# Fitting a Minibinder to a DUF1492 Protein

How do you grip a helical surface where greasy side chains sit among charged and polar ones? Covering a leucine or a phenylalanine is usually favorable, but covering its polar neighbors strips away water that they would rather keep. That is our problem on a DUF1492 domain-containing protein from Ruminococcus.

The target sequence: MTGKEFLWQYIMIDRKIRSVKLQLDSMTEVAKENAMSSVFQNEITDLKNELKNLILESAAVKRCILDRIQMIENDERRQILIKRYLDNKTVVTISKEMFMTYQGIYYHLEIGEKEIEKLI

Our starting minibinder, 77 residues long: SRAIGARVAIRMAGRVELEEDSEDGRKLAEYAREQAGKLVSWESFMENVRGLEGVDKELIEKYLKEADEEYRAAEAS

Predicted complex (target, then binder):
């Protein structure tokens, strides 16, 4: 697993949570149209359980990623990694918040990803 | 059946949402969810989604192929 893949895990779980919420909403609406079959009710229950498990996993993954980021000595690089991978901010937003050029942000991201890769 | 079709369509929209980080993916997922709620037959669902304008046709065919395989497997069991 690369450092970038490790750091990206929280965003990917967040996308999965959004996907499962939308599936649950859609299935619930379909079930209201007089669909009383056990297929719909079983799927709704499964989606609710999956959502609960994903929320718990999301919290655990966030802590794991933050723990590794905290091992990085460079203060600016730690902040940039947190903003990018835990807060899901764009490089444009991070550049404004850190008063740093896009190139500076990309440099810290590249180096930070390599440093994280050594810590996993 | 209609129930199987709705389930497969909703699961397809979920896969698109998870795998695609693009405007076309967002449009496809949203349209698939809308069509799942109105689903009358699997064939009409497929045809409606194929007709979606403003989205890369290759992307549409990728997800419809996977969804159709899932539907046919569920109908066969």
């Amino acid at each position: 697993m690369t450092g970038k893949e490790f750091l990206w895990q929280y965003i990917m779980i967040d996308r999965k949570i959004r996907s499962v919420k939308l599936q649950l909403d859609s299935m619930t609406e379909v079930a209201k149209e007089n669909a009383m079959s056990s297929v719909f009710q079983n799927e709704i229950t499964d989606l609710k359980n999956e959502l609960k498990n994903l929320i718990l996993e999301s919290a655990a993954v966030k802590r794991c990623i933050l723990d590794r980021i905290q091992m990085i000595e460079n203060d600016e690089r730690r902040q940039i990694l947190i903003k990018r991978y835990l807060d899901n901010k764009t490089v444009v937003t991070i550049s404004k918040e850190m008063f740093m050029t896009y190139q500076g942000i990309y440099y810290h991201l590249e180096i930070g990803e390599k440093e994280i890769e050594k810590l996993i | 059946s209609r129930a199987i079709g709705a389930r497969v369509a909703i699961r397809m929209a979920g896969r698109v949402e998870l795998e695609e980080d693009s405007e076309d993916g967002r449009k496809l997922a949203e349209y698939a969810r809308e069509q799942a709620g109105k689903l009358v037959s699997w064939e009409s669902f497929m045809e409606n989604v194929r007709g979606l304008e403003g989205v890369d046709k290759e992307l549409i065919e990728k997800y419809l192929k996977e969804a159709d395989e899932e539907y046919r497997a569920a109908e066969a069991s």

All the structures and binding outcomes here are computed, not measured. Each candidate is made from, and compared with, the best design so far, which we call the baseline.

## The middle of helix 1 and the helix 2 flank

We begin with I10L, in the binder's first helix. This variant is predicted to be a far worse binder than the baseline. I10 rests against target Q23, S26, M27 and V30, whereas with leucine the binder finds no reliable placement. The two side chains are the same size, so the difference probably lies in their branching.

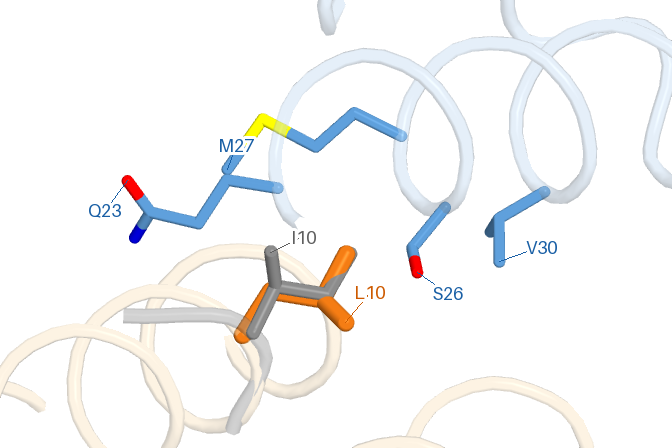
I10L beside target Q23, S26, M27 and V30, with the old side chain gray, the new one orange and target residues blue. Each close-up shows one of several predicted models, with close polar atoms joined by dashes; the description keeps to bonds found in a majority of the models.

The binder with R33Y and G37K, both in helix 2, should bind more avidly than the baseline. Tyrosine keeps arginine's contact with target L22 and adds Q23. Where glycine only grazes the target, lysine lies along S26, E29 and V30 and forms a salt bridge with E29. Binder R11 also gains links to target Q23 and E50. Either mutation could be responsible, and we carry both forward.

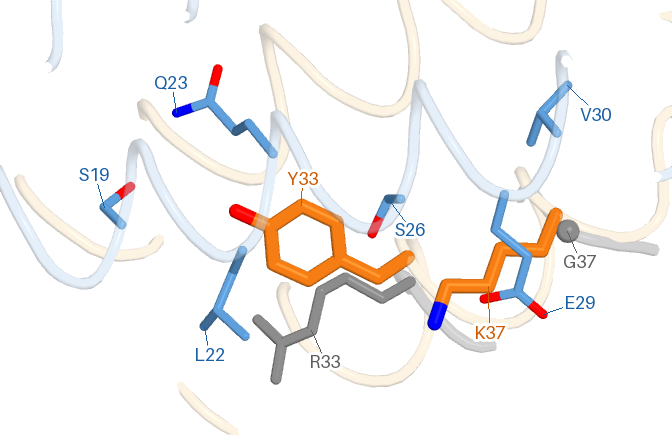
R33Y and G37K beside target L22, Q23, S26, E29 and V30.

Introducing G14A into helix 1 decreases predicted affinity. Glycine just brushes target S19 and Q23, while alanine presses on Q23. Binder R11 loses its new links, and binder E17 loses its salt bridge to target R18. Perhaps even a methyl group crowds this spot.

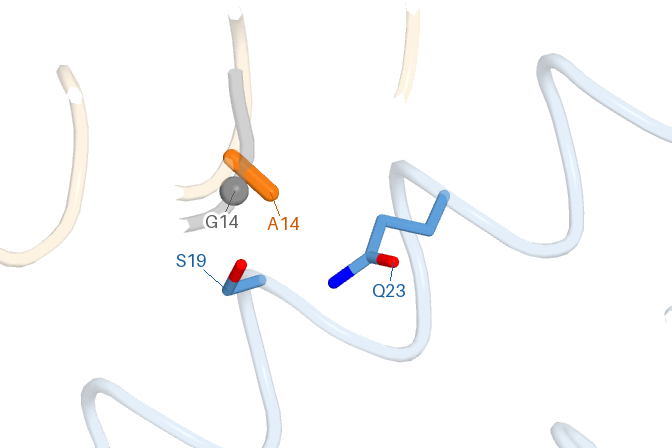
G14A beside target S19 and Q23.

## The loops and the length of helix 1

Modeling suggests that, with the loop mutations D21H and L39S, the binder loses affinity. Histidine trades aspartate's salt bridge with target R15 for a hydrogen bond, and serine gives up leucine's contact with target N34. We cannot separate the two costs here.

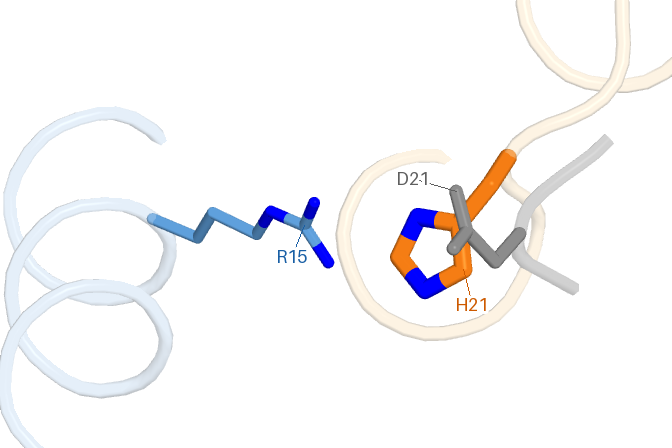
D21H beside target R15.

The predicted affinity of the R7W variant comes out about even with the baseline, so R7 stays. Arginine lies against target M27, F40 and E43, and tryptophan exchanges F40 for V39. A large ring apparently offers no net advantage on this mostly nonpolar patch.

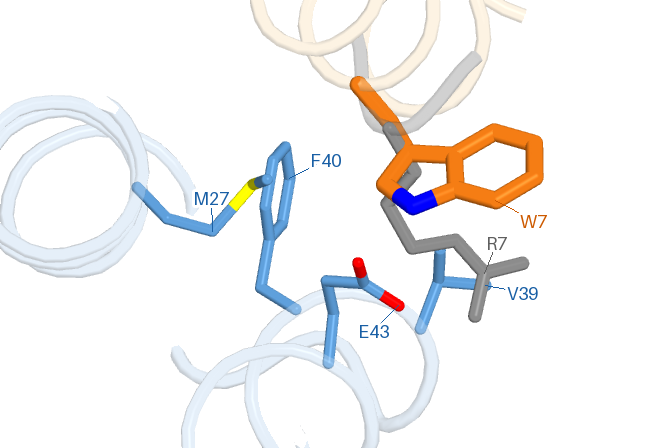
R7W beside target M27, V39, F40 and E43.

The candidate with I10L and L18Y is a far worse binder in the prediction. In the baseline, I10 meets target Q23, S26 and M27, and L18 meets target R15, K16 and S19. The variant has no trustworthy bound structure. Since I10L has that effect alone, we learn little about the tyrosine.

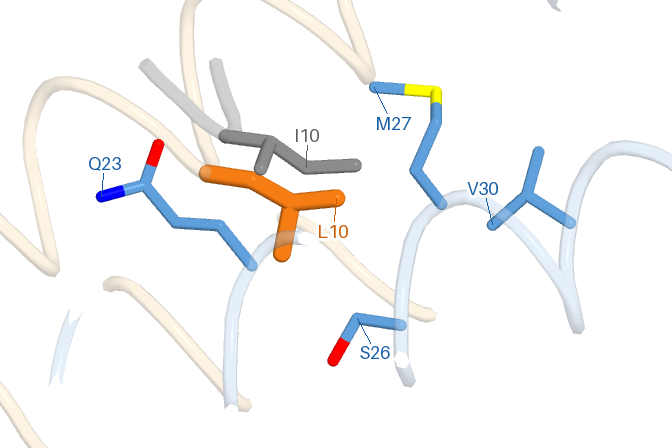
I10L beside target Q23, S26, M27 and V30.

With I10L, R11K and Y33R, the binder should bind less avidly than the baseline. This time leucine does settle on target S26 and M27, though it misses Q23. Lysine lacks arginine's salt bridges to target E43 and E50, and binder R33 only skims the target L22 that tyrosine covers. The contacts do not explain why this setback is milder than that of I10L alone.

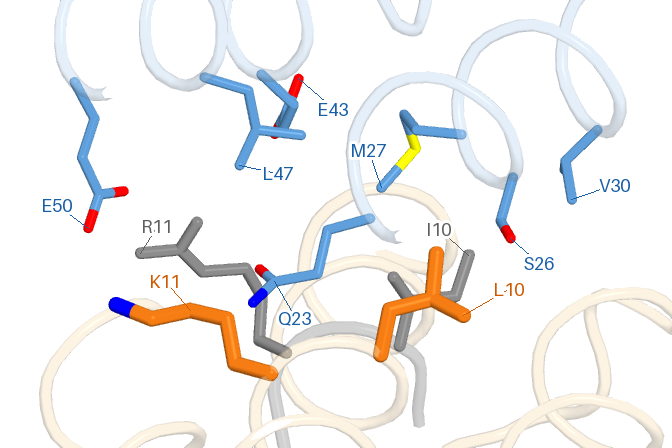
I10L and R11K beside target Q23, S26, M27, E43, L47 and E50.

Introducing I10V and R11G sharply decreases computed affinity, and no dependable complex emerges. Valine shortens the side chain facing target Q23, S26 and M27, while glycine removes the one pairing with target E43 and E50. Both losses may matter.

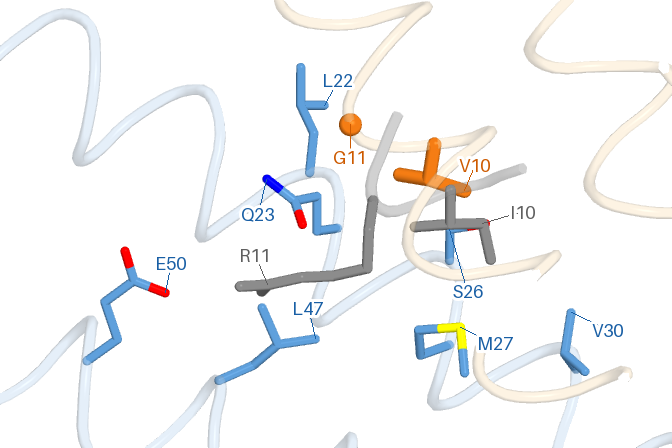
I10V and R11G beside target Q23, S26, M27, L47 and E50.

Modeling suggests that, upon A3F and I10T, the binder loses much of its affinity. A3 normally touches target F40, but without a credible placement we cannot see what phenylalanine does there. Threonine branches like isoleucine, yet it is smaller and polar, plausibly a poor partner for target M27.

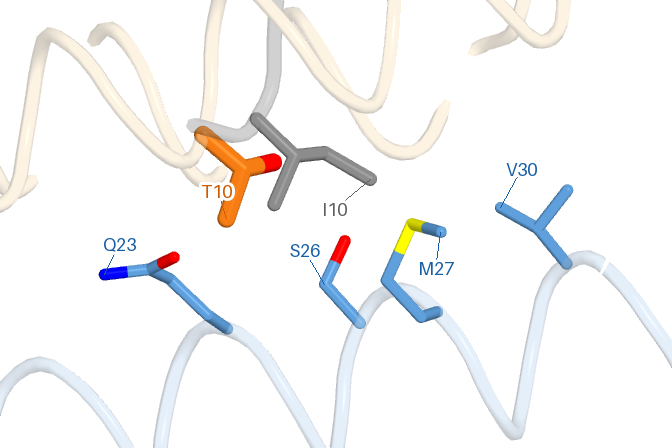
I10T beside target Q23, S26, M27 and V30.

Set against the baseline, the predicted affinity of the L18D variant comes out behind. Leucine, late in helix 1, leans on target R15, K16 and S19. Aspartate keeps K16 and makes a backbone hydrogen bond to R15. You might expect an acid to suit those basic neighbors, but it forms no salt bridge with them, so it may shed water for little return.

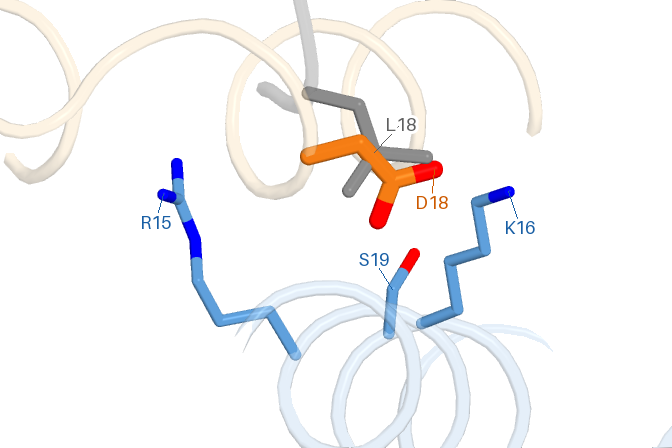
L18D beside target R15, K16 and S19.

## Around target F40, M27 and L22

The R7I variant is predicted to be a better binder, and it becomes our baseline. Isoleucine keeps arginine's contacts with target M27, F40 and E43 and adds V39, although binder R11 loses its links to target Q23 and E50. Recall that tryptophan reaches V39 but gives up F40. A compact hydrophobic side chain seems to suit this patch by touching both.

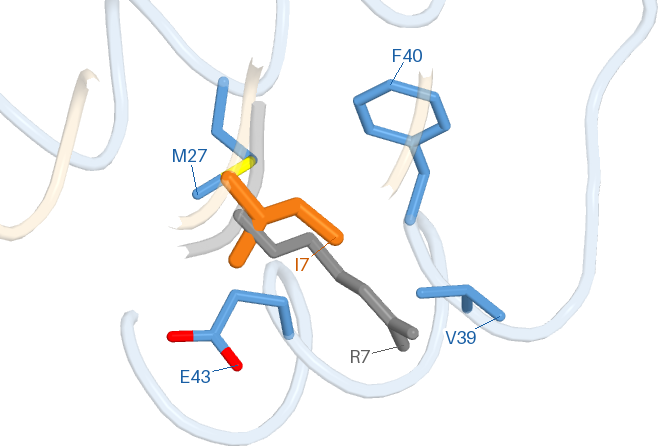
R7I beside target M27, V39, F40 and E43.

The binder with I7S and I10N should bind far less avidly. The two isoleucines cover target M27 and its surroundings, from Q23 to F40, and their replacements leave no convincing bound arrangement. Making both polar probably removes the hydrophobic center of the interface.

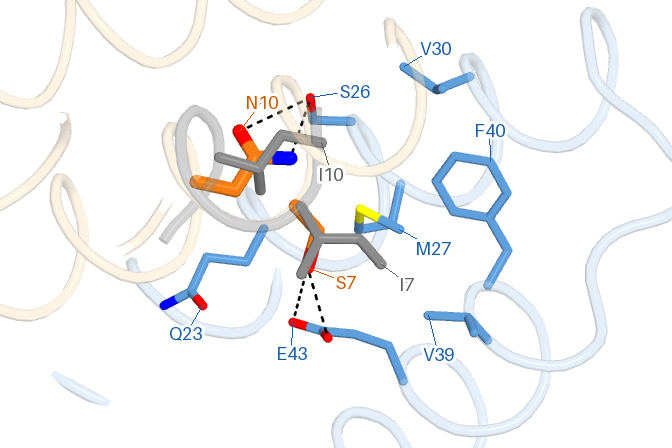
I7S and I10N beside target Q23, S26, M27, V39, F40 and E43.

Introducing Y33I into helix 2 increases predicted affinity, and we keep it. Tyrosine in the current baseline touches target L22 and S26, and so does isoleucine, while binder E17 gains contact with target S19. Isoleucine may nest better against the leucine, but such similar contacts leave the reason open.

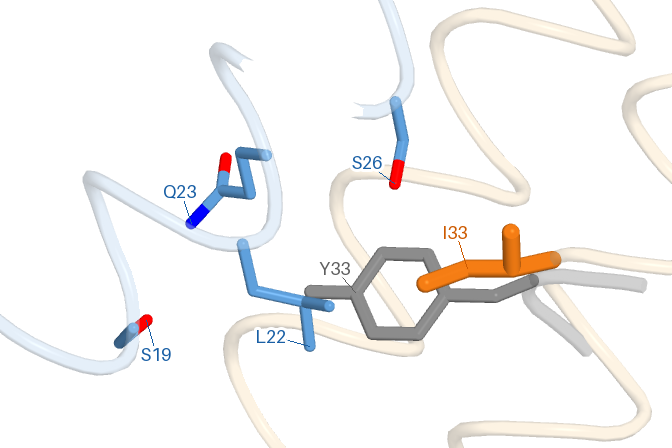
Y33I beside target S19, L22, Q23 and S26.

Modeling suggests that, with A3F, G14T and R15T in helix 1, the binder loses a great deal of affinity. Phenylalanine extends from target F40 to S37 and V39, and binder position 15 has little contact before or after. T14 pushes against target S19, L22 and Q23 and lacks glycine's backbone hydrogen bond to S19, while binder I10 loses target Q23. Crowding at position 14 would fit with G14A, though this candidate does not isolate it.

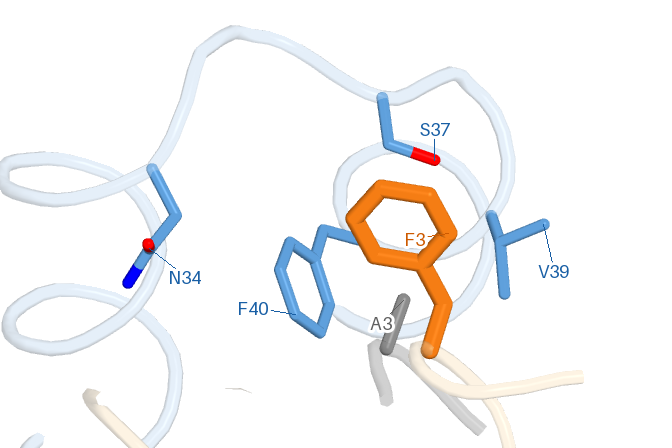
A3F beside target N34, S37, V39 and F40.

## The polar edges and the helix between them

With D21H and K37I, predicted affinity comes out roughly even, and the baseline stays. Histidine again replaces the salt bridge to target R15 with a hydrogen bond. Isoleucine keeps lysine's packing against target E29 and V30 without the charge pairing. Neither salt bridge looks indispensable, unless the two mutations offset each other.

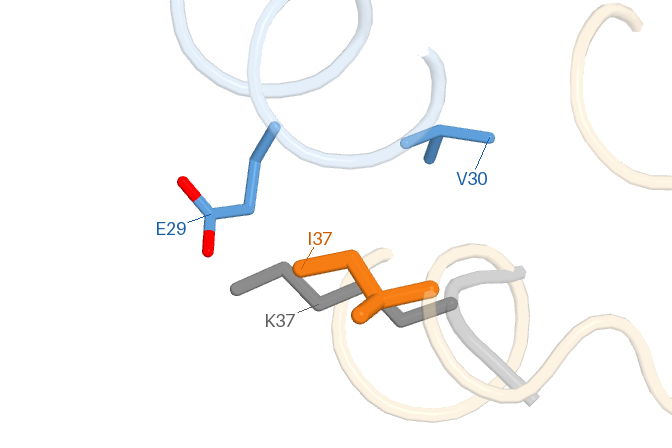
K37I beside target E29 and V30.

The candidate with A6I, E17V and L18Q, all in helix 1, is predicted to be a better binder, and we carry all three forward. Isoleucine adds target V30 to alanine's contact with F40. Valine stays against target R18 and S19 but gives up L22 and the salt bridge to R18. Glutamine keeps target K16 and drops R15, and binder R2 gains a hydrogen bond to target N34. Extra nonpolar burial at position 6 is a tempting explanation, but the credit belongs to the group.

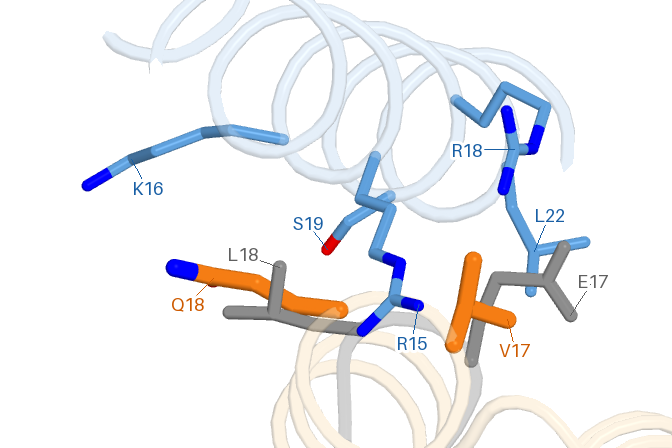
E17V and L18Q beside target R15, K16, R18, S19 and L22.

The binder with R2H, I10Y and A13Y should bind far less avidly than this baseline. Histidine loses the hydrogen bond to target N34, and Y13, like alanine, hardly reaches target L22. Y10 keeps target S26 and M27 but swaps Q23 for V30, while binder I33 comes away from target L22 and S26. The added bulk may be propping the surfaces apart.

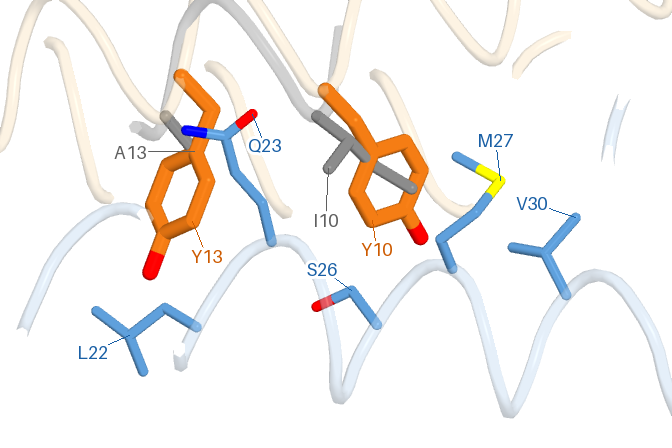
I10Y and A13Y beside target L22, Q23, S26, M27 and V30.

Introducing R2V and G14A decreases predicted affinity. Valine loses the hydrogen bond to target N34. Alanine preserves the backbone hydrogen bond to target S19 but adds bulk against S19 and Q23, and binder D21 loses its packing against target R15. Crowding is again plausible, though R2V may contribute.

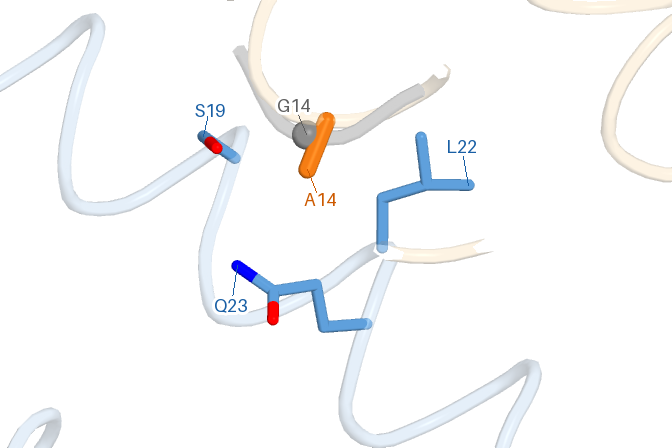
G14A beside target S19, L22 and Q23.

## The whole interface

Our best design carries A6I, R7I, E17V, L18Q, R33I and G37K. It is predicted to bind far better than the start, with a confidently modeled interface.

Its sequence: SRAIGIIVAIRMAGRVVQEEDSEDGRKLAEYAIEQAKKLVSWESFMENVRGLEGVDKELIEKYLKEADEEYRAAEAS

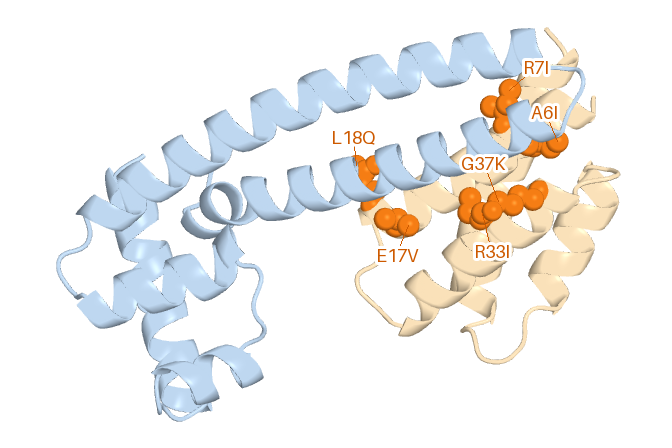
The whole final complex, with the target pale blue, the binder pale orange and side chains that differ from the start as orange spheres.

So what does this target want? The predictions favor compact, branched hydrophobic side chains at the center: binder I10 on target Q23, S26 and M27, binder I7 on target M27 and F40, and binder I33 on target L22 and S26. They also favor glycine at binder position 14, where the backbone approaches target S19. Binder I6, over target V30 and F40, has support only in combination with V17 and Q18.

Around that center, binder R11, D21 and K37 pair with target E43, R15 and E29, respectively, although the last two pairs appear negotiable. The predictions argue against aspartate at binder position 18, against added bulk at 14 and, above all, against replacing I10, since every candidate that does so falls behind.